# Shaping a minibinder for a DUF6036 protein

How can a small protein grip a surface where greasy side chains, backbone hydrogen-bonding groups and charges lie side by side? Each asks for a different partner, and a binder must satisfy them in a single pose. That is the problem posed by this site on a DUF6036 domain-containing protein from Candidatus Desantisbacteria. All structures and binding outcomes here are computed predictions, not laboratory measurements.

Target sequence: MLLNEHTRLYRALNEHRVKYLVIGGVASIIYGVPRATLDIDILIGDSVLNAQRFLDAIKSIKFGAAFLVTPEKMVKNKVTIFEDYFRVDVFSILKGIDFSLAWENRIAKDIEGTKVNFVSVKDLISSKRATGRKKDKEDVKILKGIYKKRGCKKCQRKKK

Starting binder, 63 residues: PDRPLTRREGRRLGAIFVDIAERIGVLSDEVLRKAEEIADRRVSYQEALRIMERFGIPVPEPQ

Predicted structure:
């Protein structure tokens, strides 16, 4: 995992006031799924303003081909894949998640001095259940096992 | 500029196409056929990107 470059990304997103949620494999790892991933999956609020903020953020760190993308196209397309020395998949829509509700239930974690916004475990499971991928079904089983052990009113959703 | 897919690129882009298409709800027999064409390198690099973009999955390419 390219820790320094991931931190630069998250710091830029925060500095530009982007509404974003880390999803997928990185979110699974944070909740204890034992897997490796080189990709970052991000769900953003799908307003043109928020997409523009996202593009400005990644332009500020010179990541990928951001200058080739307009915010209108980013919202219109369901996923935009930015490749550089690692891959960032940016979803404007994801099955099983309503962004507005997921944003309110977000889990903020400090990663090396930078606040990073993650989907809740519940919303992560919902998104993985909505797909037909075998690895998502496997992740759901692991996440449910971990969440069940921690299943109580004091789960890791401190924002509430 | 356009070029043939490498073996690694074909497998990678084909897998990405299916994976993302499934997650965003556009997986279909057509997507599977096109992903196979990409994986088998029966289309060029730029054709693969254009195919994916038609299904809402653009991969902007740096120059």
């Amino acid at each position: 995992m390219l820790l320094n470059e991931h931190t630069r990304l998250y710091r830029a997103l925060n500095e530009h006031r982007v509404k974003y949620l880390v999803i997928g494999g990185v979110a699974s790892i944070i909740y204890g799924v034992p897997r490796a991933t080189l990709d970052i999956d991000i769900l953003i609020g799908d307003s043109v303003l928020n997409a523009q903020r996202f593009l400005d953020a990644i332009k500020s760190i010179k990541f990928g081909a951001a200058f080739l993308v307009t915010p209108e196209k980013m919202v219109k397309n369901k996923v935009t894949i930015f490749e550089d020395y690692f891959r960032v998949d940016v979803f404007s829509i994801l099955k099983g998640i309503d962004f507005s509700l997921a944003w309110e239930n977000r889990i903020a974690k400090d990663i090396e001095g930078t606040k990073v916004n993650f989907v809740s475990v519940k919303d992560l499971i919902s998104s993985k259940r909505a797909t037909g991928r075998k690895k998502d079904k496997e992740d759901v089983k692991i996440l449910k096992g971990i969440y069940k052990k921690r299943g109580c009113k004091k789960c890791q959703r401190k924002k509430k | 500029p356009d070029r043939p897919l490498t073996r690694r690129e074909g497998r990678r882009l084909g897998a990405i196409f299916v994976d993302i298409a499934e997650r965003i709800g556009v997986l279909s027999d057509e997507v599977l056929r096109k992903a196979e064409e990409i994986a088998d390198r029966r289309v060029s690099y730029q054709e693969a990107l254009r195919i994916m973009e038609r299904f809402g999955i653009p991969v902007p390419e740096p120059q």

At the start, the binder's first helix lays I20 and I24 against target V79 and F91, while its R12, D19 and R23 form salt bridges with target E83, R133 and D41, respectively. Binder residues 56 to 59 run alongside the target strand carrying V79 to I81. Each step alters the reference, meaning the best design so far.

## Step 1: D19->L

Problem: Is D19->L a help, a hindrance, or neither for binding?

Solution: A predicted hindrance. Leucine cannot reproduce this helix aspartate's salt bridge with target R133. The variant has no reliable pose, so blaming the lost charge remains an inference.

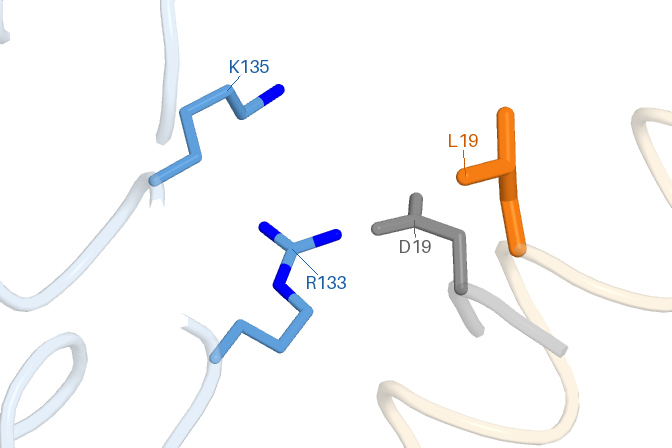
D19->L is shown with the old side chain gray, the new one orange, and target R133 and K135 blue. Throughout, dashed lines are the polar contacts of just the one model drawn; a bond that most other predictions lack is treated as absent in the text.

## Step 2: I24->Y

Problem: Does I24->Y strengthen binding?

Solution: No, predicted binding weakens. The helix isoleucine rests against target K78, V79 and F91. Tyrosine may be too bulky there, though its placement is too uncertain to interpret.

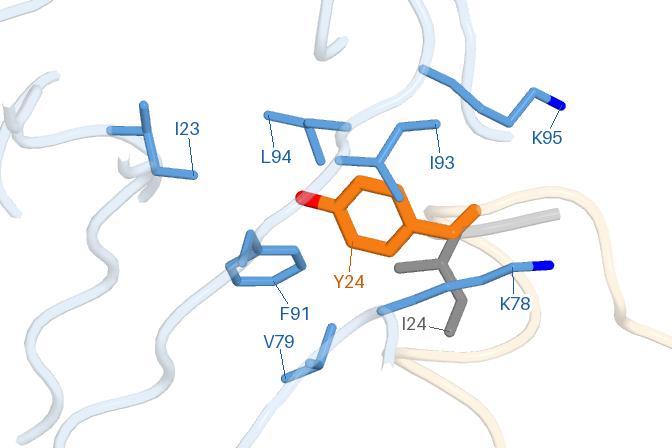
The I24->Y variant is laid onto the earlier pose, near target K78, V79 and F91.

## Step 3: I20->L

Problem: Is the I20->L variant worse at binding than the reference?

Solution: No, it is predicted to be far better, and becomes the reference. Leucine keeps the helix's contacts with target V79 and F91 and also reaches I81. Moving the side chain's branch outward probably fits this hydrophobic patch more closely.

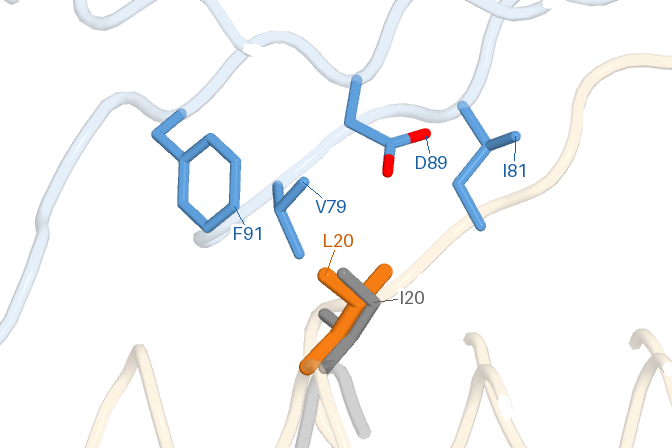
I20->L is shown beside target V79, I81, D89 and F91.

## Step 4: I24->Q

Problem: How is binding affected by I24->Q?

Solution: Very negatively, in the prediction. Glutamine finds no lasting replacement for isoleucine's contacts with target K78, V79 and F91, and the binder changes pose. A long, polar side chain apparently suits this spot poorly.

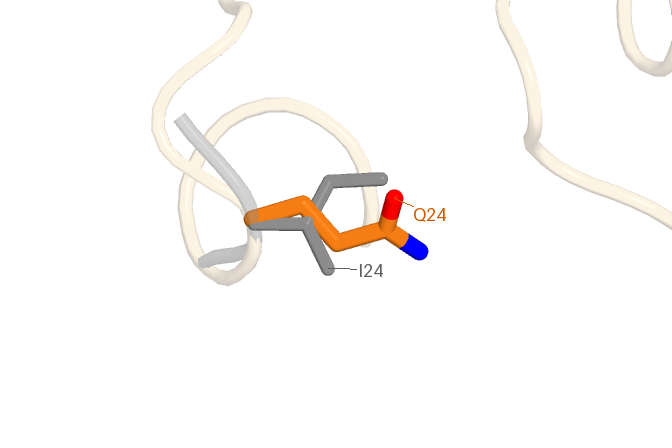
I24->Q is shown with the old binder laid onto the new pose and no target residue close enough to draw.

## Step 5: P58->A

Problem: Is the P58->A variant likely to gain or lose affinity?

Solution: A gain is predicted, and alanine is carried forward. This strand position still touches target N77 and T80 and hydrogen-bonds to I81, but adds a backbone hydrogen bond with target V79. The likely reason is that alanine has the backbone NH that proline lacks.

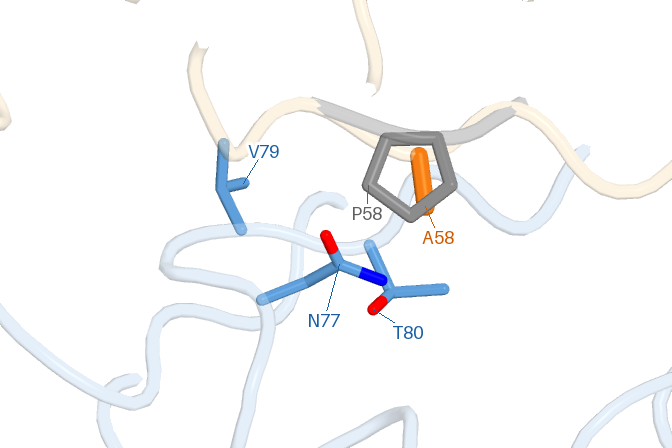
P58->A is shown beside target N77, V79 and T80.

## Step 6: P60->M

Problem: Should we expect P60->M to boost binding?

Solution: No, expect little change, so proline stays. In this loop, methionine keeps target V69, trades T80 for L68 and F82, and forms backbone hydrogen bonds with target I81 and E83. Neighbouring contacts disappear and binder E61 approaches the like-charged target E83, perhaps cancelling the benefit.

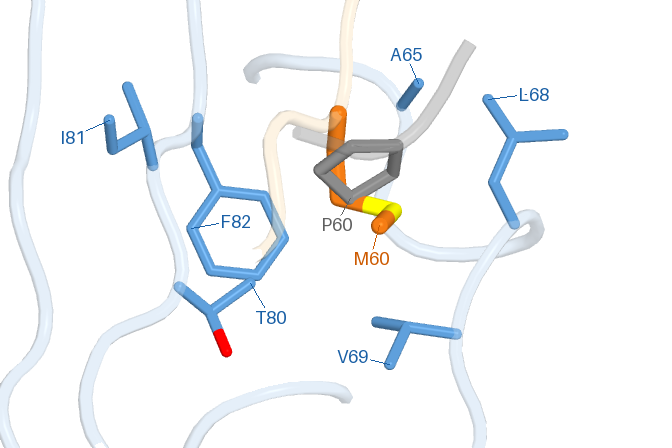
P60->M is shown among target L68, V69, T80, I81 and F82.

## Step 7: I24->F

Problem: What is the verdict on I24->F: help, hindrance, or neither?

Solution: A large predicted hindrance. Phenylalanine still touches target K78, V79 and F91, but binder D19, L20 and E22 lose packing against target R133, V79 and T131, respectively. The ring seems to nudge the helix out of place.

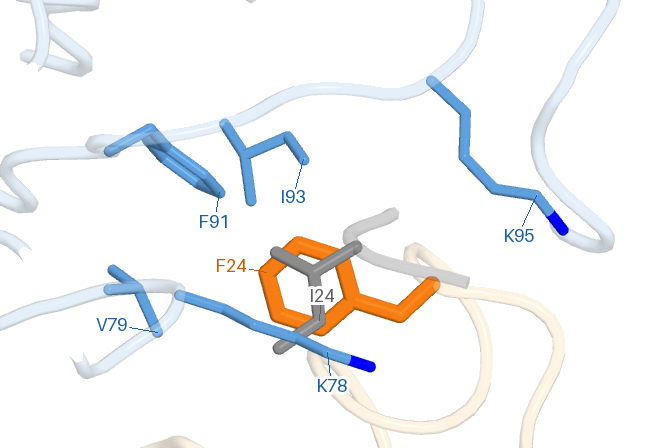
I24->F is shown beside target K78, V79 and F91.

## Step 8: G56->A

Problem: Does G56->A strengthen binding?

Solution: No, predicted binding stays about the same, and glycine remains. The loop keeps its backbone hydrogen bonds with target K78 and V79. Alanine adds packing against target N77 and K78, apparently worth little.

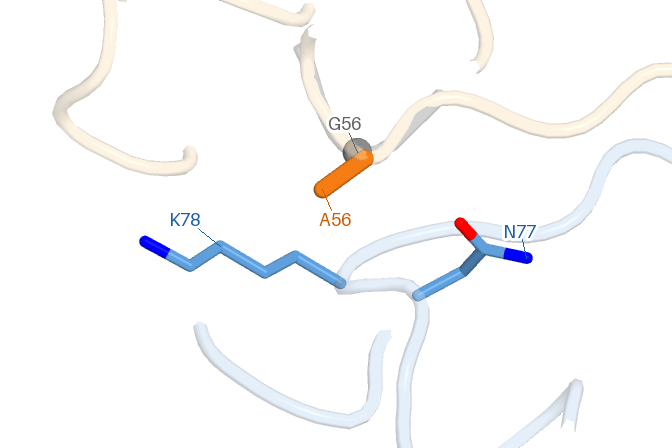
G56->A is shown beside target N77 and K78.

## Step 9: I24->T

Problem: Does the I24->T variant bind worse than the reference?

Solution: No, they are predicted to be comparable, and isoleucine stays. Threonine retains target K78 and F91 but loses V79. Its compact shape, branched like isoleucine, may explain why it is tolerated where polar glutamine is not.

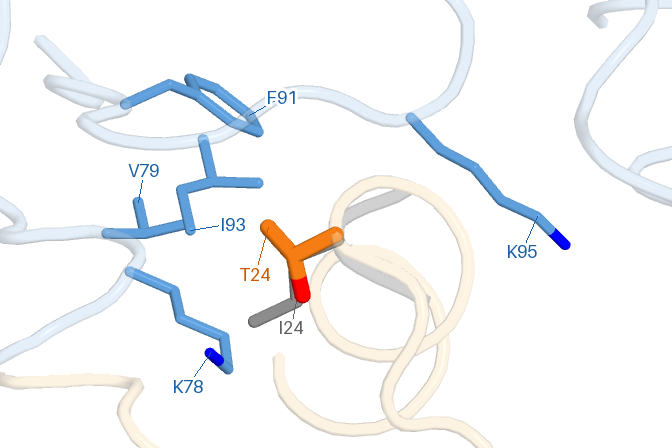
I24->T is shown beside target K78, V79 and F91.

## Step 10: P62->D

Problem: How does P62->D affect binding?

Solution: Hardly at all, as modelled, so the reference stands. Proline in the binder's tail rests on target L68, whereas aspartate only grazes it, suggesting that this contact contributes little.

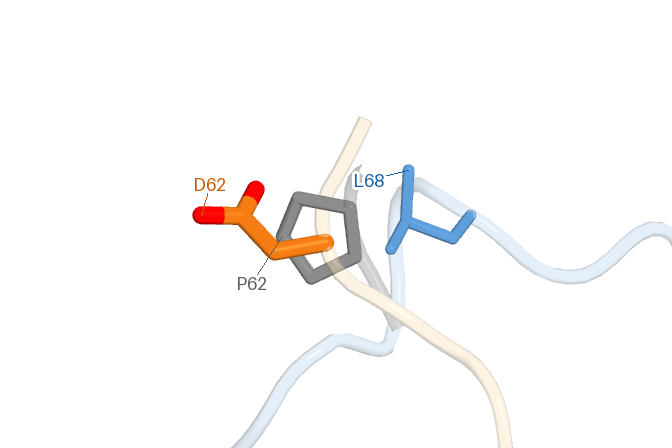
P62->D is shown beside target L68.

## Step 11: I24->Y

Problem: With L20 and A58 now in the binder, is I24->Y likely to gain or lose affinity?

Solution: A large loss is predicted. Tyrosine trades packing on target V79 for I93 and hydrogen-bonds to the target backbone at K78 and I93. Meanwhile, binder D19 and E22 lose contacts with the target's T131 to R133 loop. As with phenylalanine, accommodating a ring appears to cost the helix elsewhere.

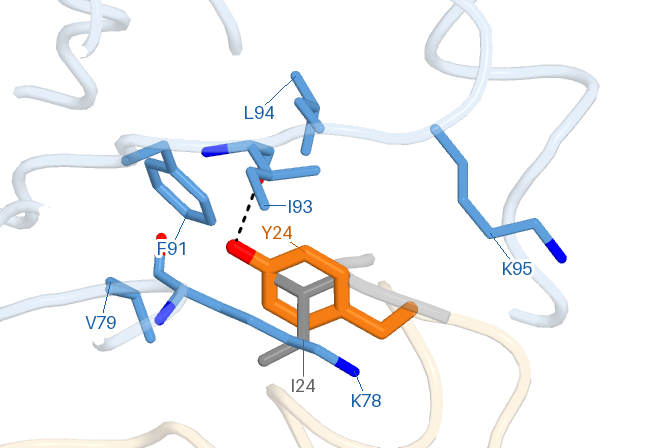
I24->Y is shown among target K78, V79, F91 and I93.

## Step 12: A58->V + E61->D

Problem: Should we expect a boost from A58->V + E61->D?

Solution: No, expect similar binding, and neither is kept. Valine preserves the strand's backbone hydrogen bonds and reaches target K73, while binder E53 loses its hydrogen bond to target N77. Either acid at loop position 61 merely brushes target L68.

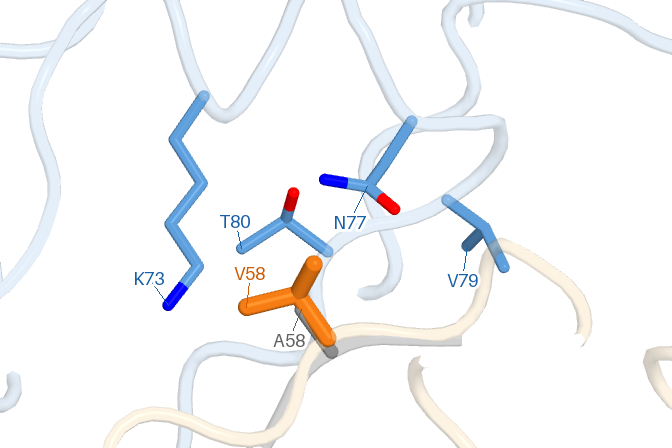
A58->V is shown beside target K73, N77, V79 and T80.

## Step 13: D19->V

Problem: Does D19->V help binding, hinder it, or do neither?

Solution: It is predicted to hinder it greatly. Valine still touches target R133 but cannot form the salt bridge, and binder R23 loses its packing on that arginine. Together with the leucine result, this suggests that greasy side chains are poor partners here.

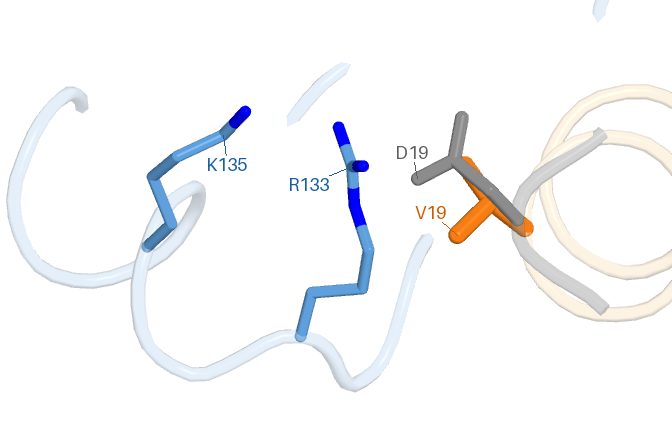
D19->V is shown beside target R133 and K135.

## Step 14: E22->R + A58->P

Problem: Does E22->R + A58->P strengthen binding?

Solution: No, predicted binding becomes far weaker. The helix glutamate touches target T131 and hydrogen-bonds to the G132 backbone; arginine instead lies against the positively charged target R133. Proline removes the strand's backbone hydrogen bond with target V79. Step 5 implicates proline, but arginine's share is not isolated.

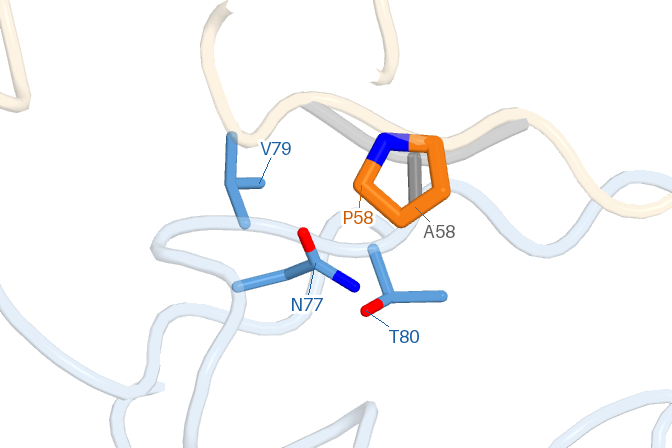
A58->P is shown beside target N77, V79 and T80.

## Step 15: L20->A + P60->S

Problem: Is the L20->A + P60->S variant worse at binding than the reference?

Solution: Yes, it is predicted to be worse. Alanine loses target F91 and scarcely reaches V79 and I81. Serine exchanges packing on target V69 and T80 for F82, adding hydrogen bonds to the target backbone at A65, I81 and E83. Lost hydrophobic packing plausibly outweighs these, although the substitutions are not tested separately.

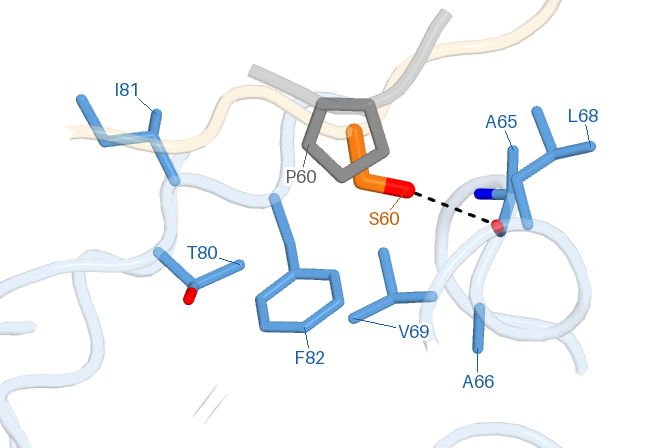
P60->S is shown among target A65, V69, T80, I81 and F82.

## Step 16: I24->V + P60->A

Problem: How is binding affected by I24->V + P60->A?

Solution: Positively, in the prediction, and both enter the reference. Valine retains target K78, V79 and F91. Alanine keeps target V69, trades T80 for F67 and F82, and gains a backbone hydrogen bond with target I81. Binder E61 and Q63 add backbone hydrogen bonds with target L68 and A66. A better seated tail may explain the gain, but neither substitution can be credited alone.

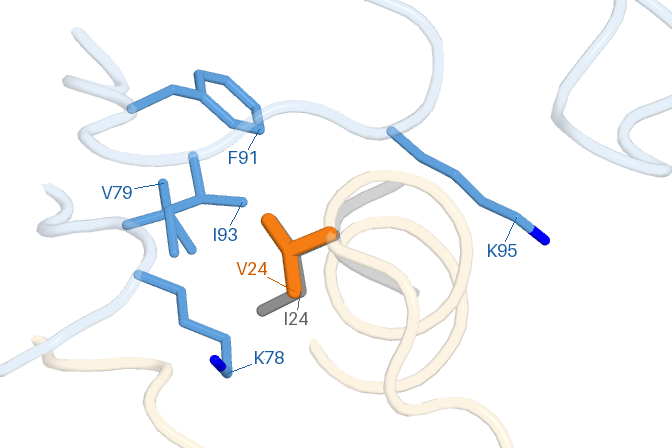
I24->V is shown beside target K78, V79 and F91.

## Step 17: D19->G

Problem: Is the D19->G variant likely to gain or lose affinity?

Solution: Neither; predicted affinity holds, and aspartate stays. In this reference, D19 touches target R133 without a salt bridge, and glycine hardly reaches it. There may now be less to lose, and glycine introduces no greasy side chain.

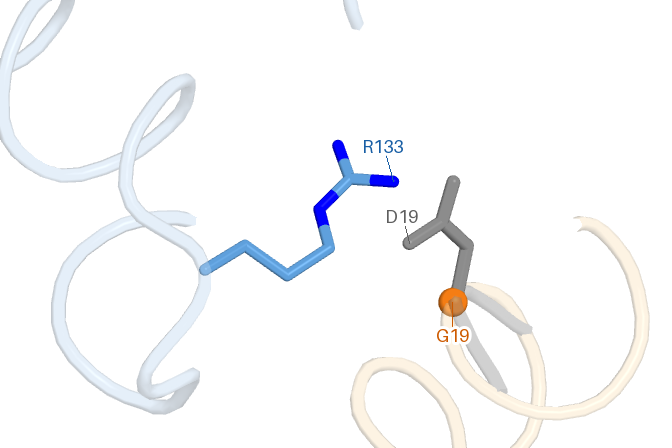
D19->G is shown beside target R133.

## Step 18: A58->N + Q63->I

Problem: Should we expect A58->N + Q63->I to boost binding?

Solution: No, expect a decline. Asparagine preserves alanine's strand contacts, but the terminal isoleucine loses glutamine's hold on target A66 and L68. Binder A60 and E61 also lose contacts with that target loop. The tail seems to loosen, though either substitution could be responsible.

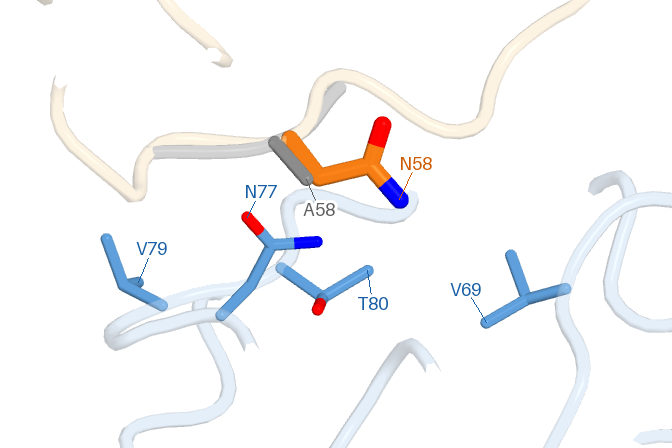
A58->N is shown beside target V69, N77, V79 and T80.

## Step 19: I16->M + I57->V

Problem: Is I16->M + I57->V a help, a hindrance, or neither?

Solution: Neither, as modelled, so the reference stands. In the helix, methionine keeps target R87 and adds I81; in the strand, valine keeps target V79. Binder D19 and E22 lose packing on target R133 and G132, possibly offsetting the addition.

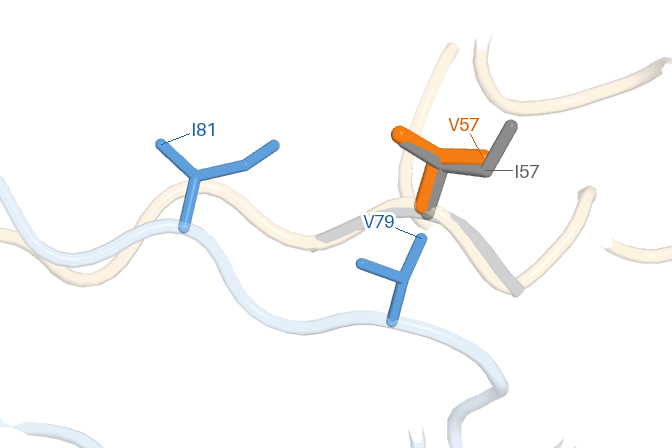
I57->V is shown beside target V79 and I81.

## The resulting design

The best design comes from step 16. It carries I20->L + I24->V + P58->A + P60->A and is predicted to bind far better than the start, with a confidently modelled interface.

Final sequence: PDRPLTRREGRRLGAIFVDLAERVGVLSDEVLRKAEEIADRRVSYQEALRIMERFGIAVAEPQ

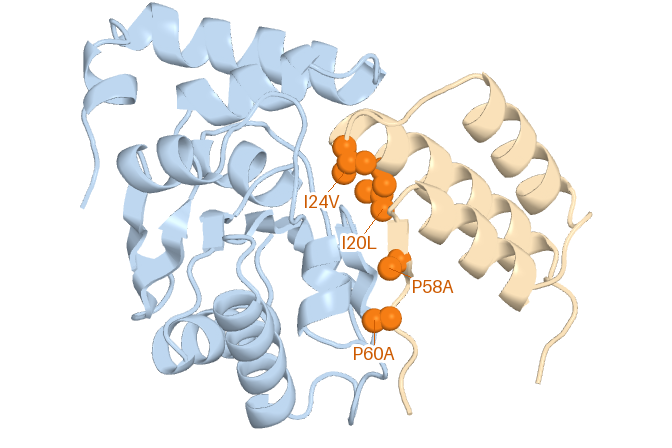
The final complex shows the target in pale blue and the binder in pale orange, with side chains that differ from the start as orange spheres.

## What this target wants from a binder

The predictions favor a closely fitted helix over target V79, I81 and F91. Binder position 20 does best with leucine. Position 24 prefers a compact, branched side chain: valine or isoleucine, with threonine tolerated.

They also favor backbone pairing along the target strand and its neighbouring loop. Alanine at binder position 58 supplies the backbone NH that proline lacks, while alanine at 60 and glutamine at 63 accompany a tail that lies along target A66 to V69.

Around this core, the favored design keeps binder R12 and R23 paired with target E83 and D41, and binder D19 and E22 beside the target's R133 loop, although glycine is tolerated at 19 in the final design. The predictions argue against aromatic rings or glutamine at binder position 24, leucine or valine at 19, and proline at 58.